# Reshaping a nanobody against a cyclic nucleotide-binding domain

The target is a cyclic nucleotide-binding domain-containing protein from Methylococcaceae. The site is a patch of strands and loops with a neighbouring helix, mixing glutamates with hydrophobic side chains.

Target: MHIDLFKNTDSVETFPAGTAIFSEGEDSDGLMYVLLEGEVEVFVGGKPVNLIGPGEFLGEIGLIDRGPRSATAIATMDSKLAPINEKRFQFLVRQTPNFALAVMRSMAERLRLPRD

Starting nanobody: QVQLVESGGGLVQAGGSLRLSCAASGRTDSIRAMGWFRQAQGKEREFVATIRARSGVTYYTNSVKGRFTISRDDATNTVYLQMNSLKPEDTAIYYCAAITSKGYSNPDNPSSYDYWGQGTQVTVSS

Here is the predicted structure of the unmutated complex.
């Protein structure tokens, strides 16, 4: 007799160089991502605005507000990403509260960069 | 700390070529991208080209596409700018720059670049 399993949501998605993780204007599926290996470039209006390295987050706005994607994310080399939906996000916060702080720091750093 | 040293500038006739070099030293493992900006007398510094350290992806300002090529030698942490079909309007001081900070990295914004070289003069005569 099995108890309810918390499925391990550490599934890894592989994106070949040049492929989009998500595109500006698409409906958000409620996912954010962690880059595990490789590199991702983020574009707004066709213009590169952010470079994502391993251990960094992307797509967190789509998880939070569920609106259309505000940017395009392209793998600039073969990359491995972990998708995080709302349930997985809440689970990670319960198990590892510092995960929430890490996401908040990432958002804060991005807000500060447009200042000179 | 990262230090950047440019070389290869000089005087060249219109239609000619030059190759600029930028050697990086210090904490070069922290470099995420390297690029070139230029500043003509009396004008603001403008973006020319950049290359991502890991992926090798390149970006160019429109006025140099097809004429300039940026490349990187991974072994020596040196970035090159091959400038072909030079025009008098390419005359400027050329600065090498590097991005080491996480997150925001708009390649055409000088504020994205944490470290800068001293500059090398390129003069294109008509």
């Amino acid at each position: 007799m099995h108890i309810d399993l918390f499925k391990n949501t550490d599934s890894v998605e592989t994106f070949p160089a040049g492929t989009a993780i998500f595109s500006e204007g698409e409906d958000s599926d409620g996912l954010m991502y962690v880059l595990l290996e490789g590199e991702v470039e983020v574009f707004v209006g066709g213009k590169p605005v952010n470079l994502i390295g391993p251990g960094e987050f992307l797509g967190e706005i789509g998880l939070i507000d569920r609106g259309p994607r505000s940017a395009t994310a392209i793998a600039t080399m073969d990359s491995k990403l972990a998708p995080i939906n709302e349930k997985r996000f809440q689970f990670l916060v319960r198990q590892t509260p510092n995960f929430a702080l890490a996401v908040m720091r990432s958002m804060a750093e991005r807000l500060r960069l447009p200042r000179d | 700390q990262v230090q950047l040293v440019e070389s290869g500038g000089g005087l060249v006739q219109a239609g000619g070529s030059l190759r600029l070099s930028c050697a990086a030293s210090g904490r070069t493992d922290s470099i995420r991208a390297m690029g070139w900006f230029r500043q003509a007398q009396g004008k603001e510094r403008e973006f020319v080209a950049t290359i991502r350290a890991r992926s090798g992806v390149t970006y160019y300002t429109n006025s140099v596409k097809g004429r300039f090529t940026i490349s990187r030698d991974d072994a020596t942490n040196t970035v090159y700018l091959q400038m072909n079909s030079l025009k008098p309007e390419d005359t400027a001081i050329y600065y090498c720059a590097a991005i080491t900070s996480k997150g925001y990295s708009n390649p055409d914004n000088p504020s994205s670049y944490d470290y800068w070289g001293q500059g090398t003069q390129v003069t294109v005569s008509s």

Numbering is sequential along each chain, not an antibody scheme. All structures and binding outcomes here are computational predictions, not measurements. Each design is built on the baseline, the best design so far, and compared with it.

## CDR1, CDR2 and CDR3 around the target's strands

The predicted outcome for R32T/G103M is a large loss, with no reliable binding pose. In the baseline, CDR1's Arg32 forms a salt bridge with target Glu56 and hydrogen-bonds to the target's Leu51 backbone. Threonine lacks that charge and reach, though methionine replacing CDR3's flexible Gly103 could also be responsible.

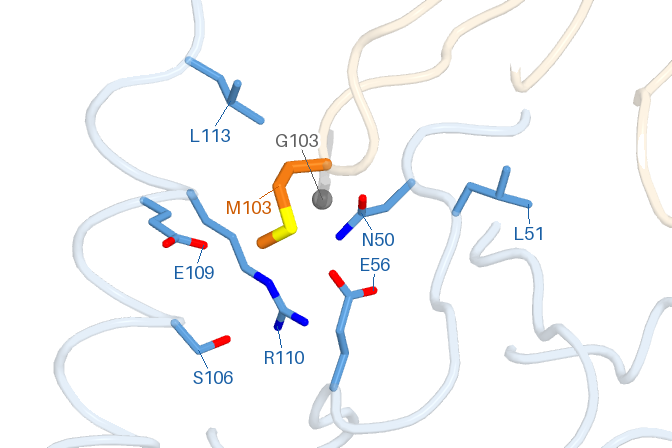
G103M near target Asn50, Glu109 and Leu113, with the old side chain gray, the new one orange and target residues blue. Throughout, dashed lines are the polar contacts of just the one model drawn; the text goes by what most predictions agree on, which may be fewer bonds.

With R52Y/N106D, the modelled nanobody binds much less tightly. Its Arg52 in CDR2 pairs with target Glu41 and rests against Leu51, while its Asn106 only grazes the target. The variant has no dependable pose, but removing a positive charge and adding a negative one plausibly suits this acidic site poorly.

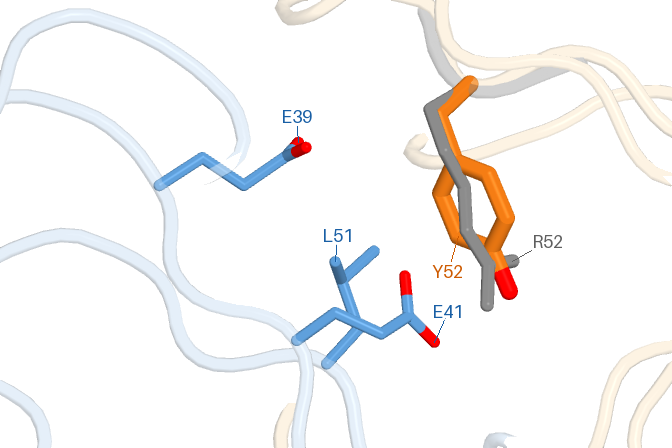
R52Y overlaid on the baseline pose, beside target Glu39, Glu41 and Leu51.

Judged against the baseline, S105H/N106F gives weaker predicted binding. Both original CDR3 residues lie lightly along the target strand around Val49. Two rings may be hard to fit there together, but the placement is too uncertain to tell.

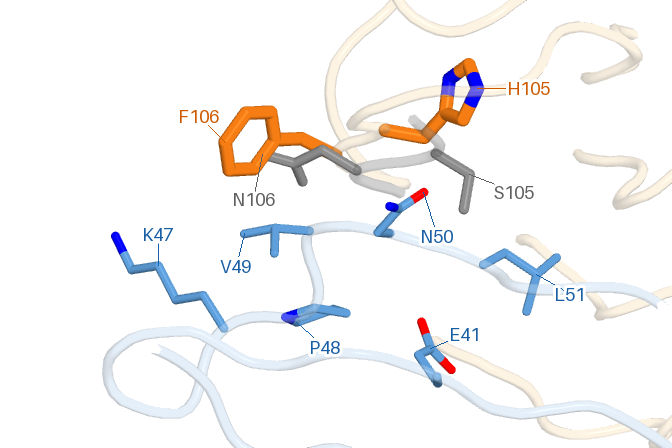
S105H/N106F beside target Pro48, Val49, Asn50 and Leu51.

If R52Y/S105N goes ahead, the baseline is expected to remain by far the better binder. The nanobody again gives up its salt bridge to target Glu41, and no trustworthy pose shows whether Asn105 offers anything in return.

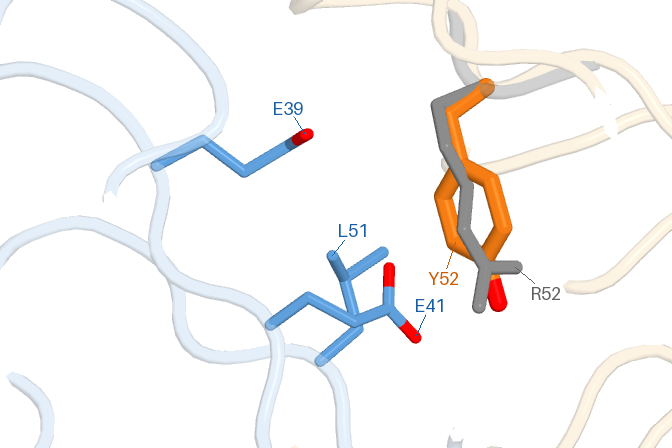
R52Y superimposed on the baseline pose, with target Glu39, Glu41 and Leu51.

Incorporating Y59R/K102Y reduces predicted affinity. The nanobody's Tyr59 hydrogen-bonds to target Glu41 and lies against Phe43 and Pro48, while its Lys102 sits by target Glu56. The swaps remove a well-placed ring and a complementary charge, and the unresolved pose leaves either as a suspect.

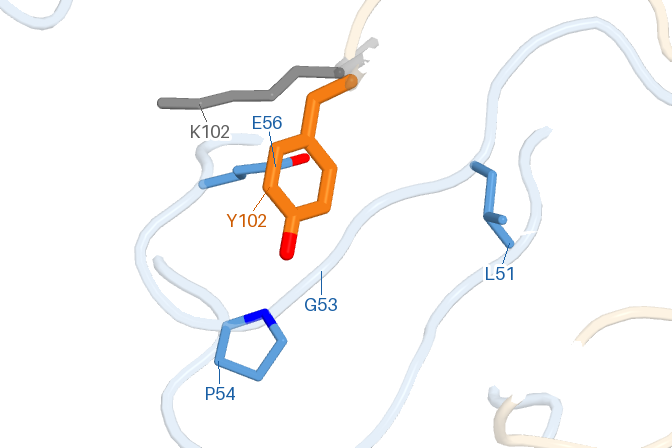
K102Y overlaid on the baseline pose, near target Pro54 and Glu56.

After R52Y/R54Q, computed affinity is far lower, and again no pose is convincing. CDR2 loses Arg52's salt bridge and the charge of Arg54, which skims target Glu39. That probably leaves the loop poorly matched to the glutamates it faces.

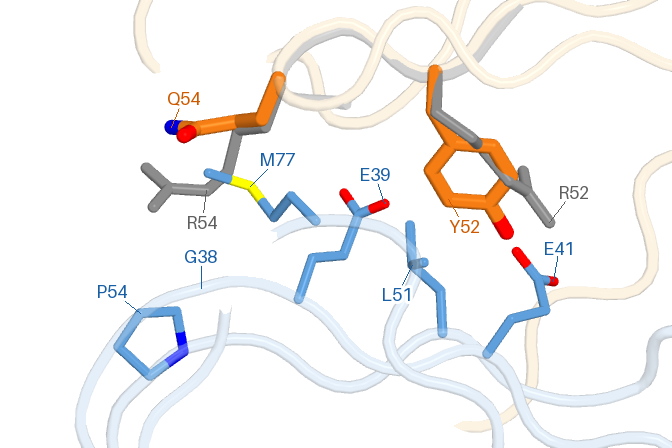
R52Y/R54Q placed on the baseline pose, by target Glu39, Glu41 and Pro54.

The predicted outcome for Y104R/N106T is a gain, and this becomes the baseline. In CDR3, Arg104 keeps the tyrosine's contact with target Leu113. Thr106 hydrogen-bonds to the target's Val49 backbone, which asparagine only brushed, and neighbouring Ser105 settles against target Leu51. A closer fit along the strand may explain the gain, though added positive charge could contribute.

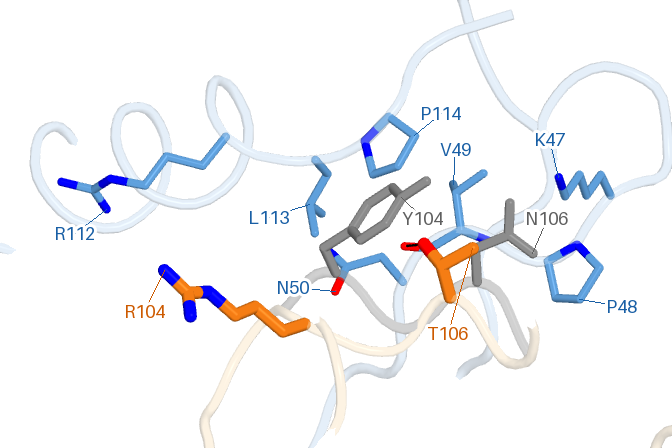
Y104R/N106T with target Pro48, Val49 and Leu113.

## CDR2 at Glu39 and Glu41

With R52M/S55Y, the nanobody is predicted to bind far less tightly, without a credible pose. Methionine cannot replace Arg52's salt bridge to target Glu41. Ser55 hydrogen-bonds to target Glu39 and touches Thr76, a spot where tyrosine may be too large.

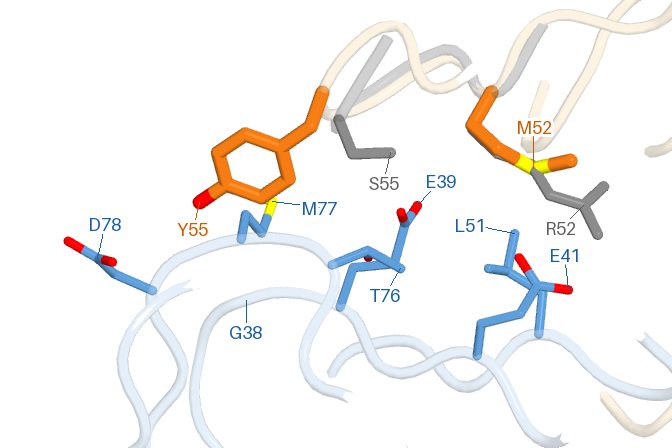
R52M/S55Y overlaid on the baseline pose, near target Glu39, Glu41 and Thr76.

Against the baseline, R52Y/V57R improves predicted binding and is carried forward. Arg57, replacing a valine that touched target Thr76, takes over the salt bridge to Glu41. Tyr52 hydrogen-bonds to that glutamate and lies across target Glu39 and Leu51. The nanobody's Arg54 and Lys102 gain contacts with target Glu39 and Glu109 respectively, although its Asp108 loses a salt bridge to target Lys47.

The earlier R52Y designs left Glu41 without a replacement positive partner. My inference is that the tyrosine works once another residue supplies that charge.

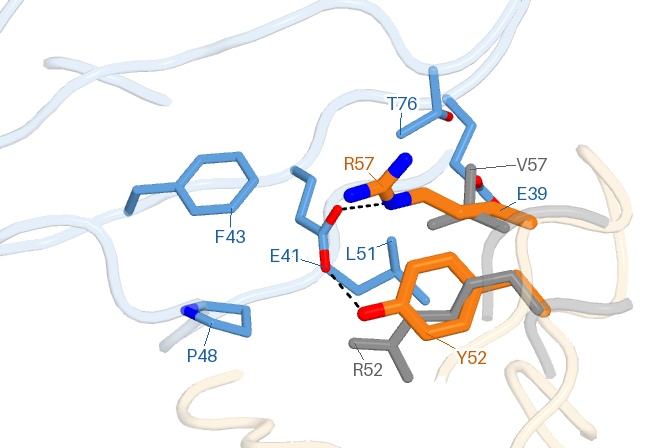
R52Y/V57R around target Glu39, Glu41, Leu51 and Thr76.

## CDR3 along Pro48 to Leu51

If R104L/P107V goes ahead, the baseline is expected to stay far ahead. The nanobody's Leu104 only grazes target Leu113, and its Val107 loses proline's contact with target Pro48. Proline's rigid ring may also help shape CDR3, though the two swaps cannot be separated.

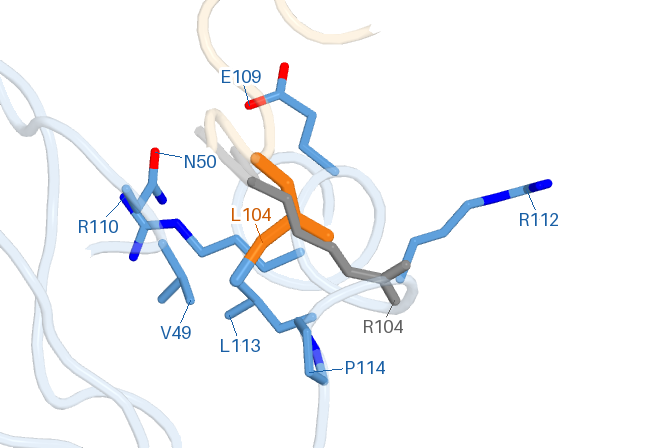
R104L near target Val49, Asn50 and Leu113.

Incorporating I99R/S105Y boosts predicted affinity, making a new baseline. Tyr105 keeps serine's backbone hydrogen bonds to target Val49 and Asn50, while its packing moves from Asn50 to Leu51, a natural partner for a ring. Nanobody position 99 has no steady target contact before or after, so any contribution from it is probably indirect.

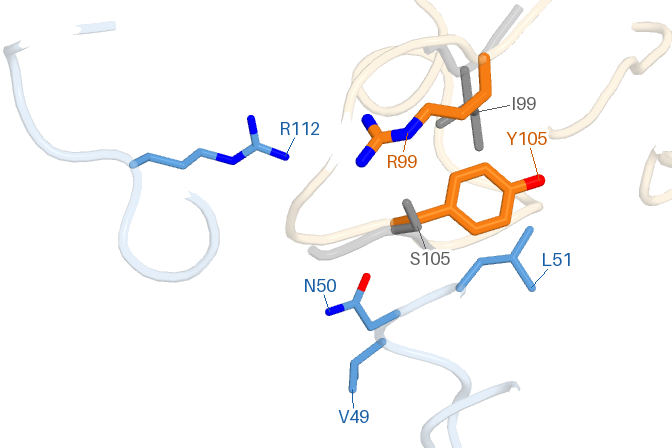
I99R/S105Y with target Val49, Asn50, Leu51 and Arg112.

After G103D/Y105F, computed affinity is lower. Phe105 keeps the backbone pairing and touches target Asn50 and Leu51, but the nanobody's Thr106 loses its hydrogen bond, by now made to the target's Pro48 backbone. Asp103 brings a negative charge near target Glu109. Repulsion, lost glycine flexibility or the missing tyrosine hydroxyl could each matter.

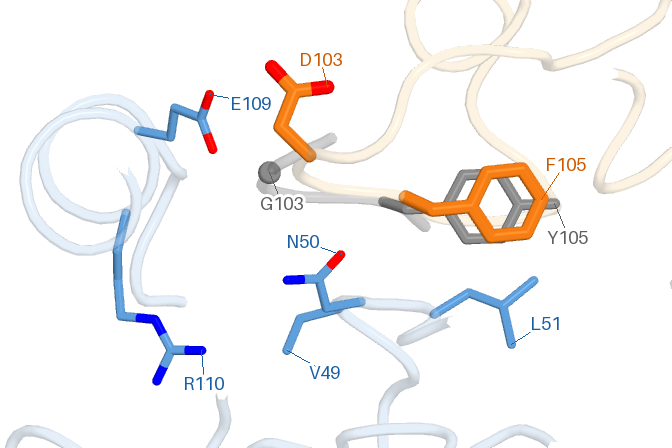
G103D/Y105F beside target Asn50, Leu51 and Glu109.

## The surroundings of Glu41 and the CDR3 glycine

The predicted outcome for Y52N/G103L is a large loss, with no reliable pose. Asparagine is probably too small to span target Glu39, Glu41 and Leu51 as Tyr52 does. Leucine also adds bulk where Gly103 passes close to the target.

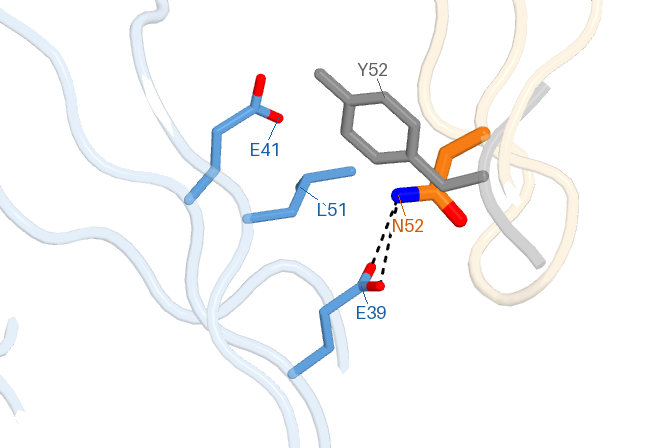
Y52N beside target Glu39, Glu41 and Leu51.

With R57F/Y59W, the modelled nanobody binds much less tightly. Phe57 meets target Phe43 and Thr76, and Trp59 meets Gly46, Lys47 and Pro48, but neither retains its predecessor's bond to Glu41. The pose shifts, restoring Asp108's salt bridge to target Lys47 while breaking Tyr105's backbone pairing and Arg54's contact with target Glu39. Hydrophobic contact seems a poor substitute for that polar network.

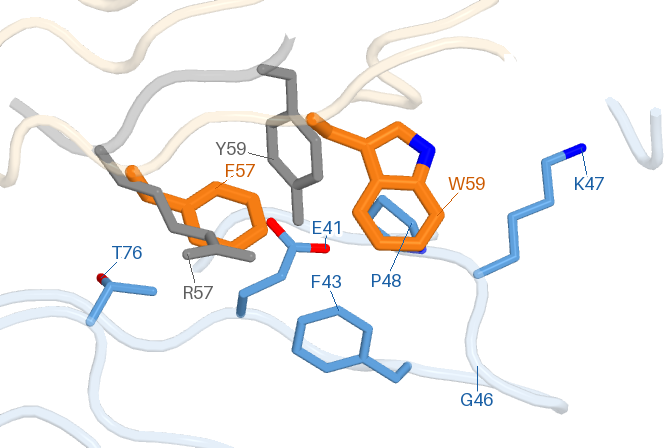
R57F/Y59W among target Glu41, Phe43, Lys47, Pro48 and Thr76.

Judged against the baseline, Y52K/Y59F sharply diminishes predicted binding. Lys52 forms a salt bridge with target Glu41, but Arg57 loses its own. Phe59, lacking the hydroxyl that bonded to Glu41, has no steady target contact, and Thr106's hydrogen bond goes too. A positive charge near this glutamate is apparently not enough.

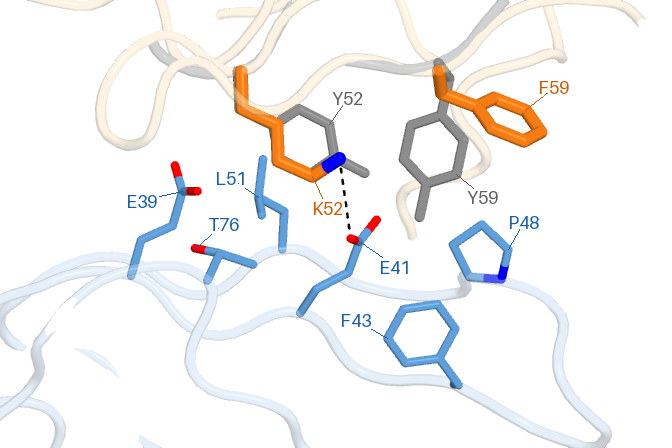
Y52K/Y59F around target Glu39, Glu41, Pro48 and Leu51.

If Y59A/G103S goes ahead, the baseline is predicted to remain much the stronger binder. Ala59 no longer reaches the target, and Ser103 only skims it. Although Arg54 gains a backbone hydrogen bond to target Glu39, the nanobody loses Arg57's salt bridge and the hydrogen bonds from Tyr105 to Asn50 and Thr106 to Pro48. This suggests Tyr59 supports its neighbours, though Ser103 may share the blame.

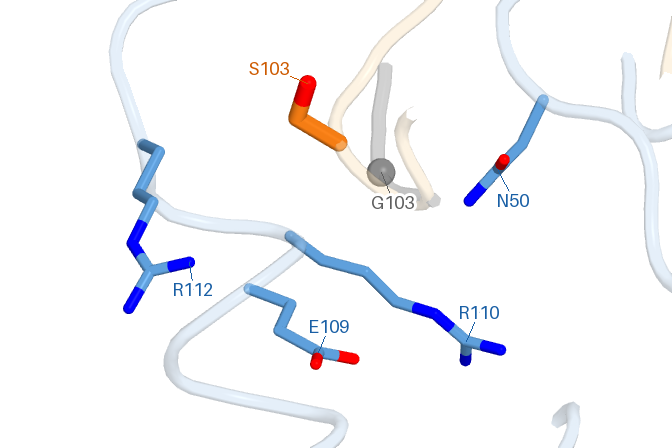
G103S near target Asn50, Glu109, Arg110 and Arg112.

## The whole interface

The best design carries R52Y/V57R/I99R/Y104R/S105Y/N106T. It has a confidently modelled interface and is predicted to bind far better than the starting nanobody.

Final nanobody: QVQLVESGGGLVQAGGSLRLSCAASGRTDSIRAMGWFRQAQGKEREFVATIYARSGRTYYTNSVKGRFTISRDDATNTVYLQMNSLKPEDTAIYYCAARTSKGRYTPDNPSSYDYWGQGTQVTVSS

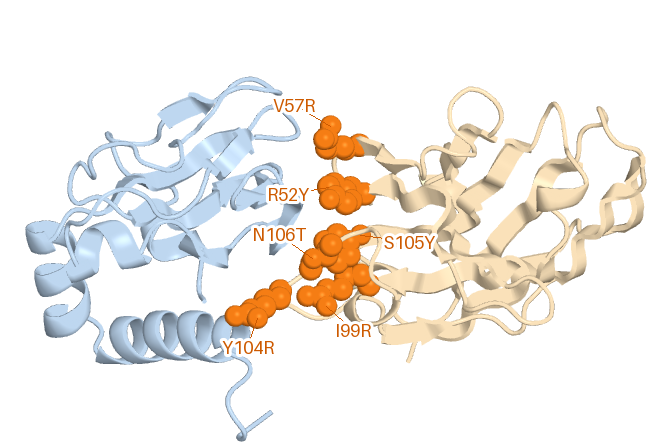
The final complex, with the target pale blue, the nanobody pale orange and changed side chains as orange spheres.

The predictions favor surrounding target Glu41 with a positive charge and hydrogen-bonding rings, supplied by the nanobody's Arg57, Tyr52 and Tyr59. Its Arg54 and small, polar Ser55 attend to target Glu39, while Arg32 and Lys102 complement Glu56, with Lys102 also reaching Glu109.

Along the target's Pro48 to Leu51 strand, they favor backbone pairing, with nanobody Tyr105 against Leu51, a small hydrogen-bonding threonine at 106 and Pro107 against Pro48.

They argue against leaving Glu41 without a positive partner, adding acidic residues to CDR3, or replacing Tyr59 or Gly103. Every swap was tested in a pair, so these single-position preferences remain inferences.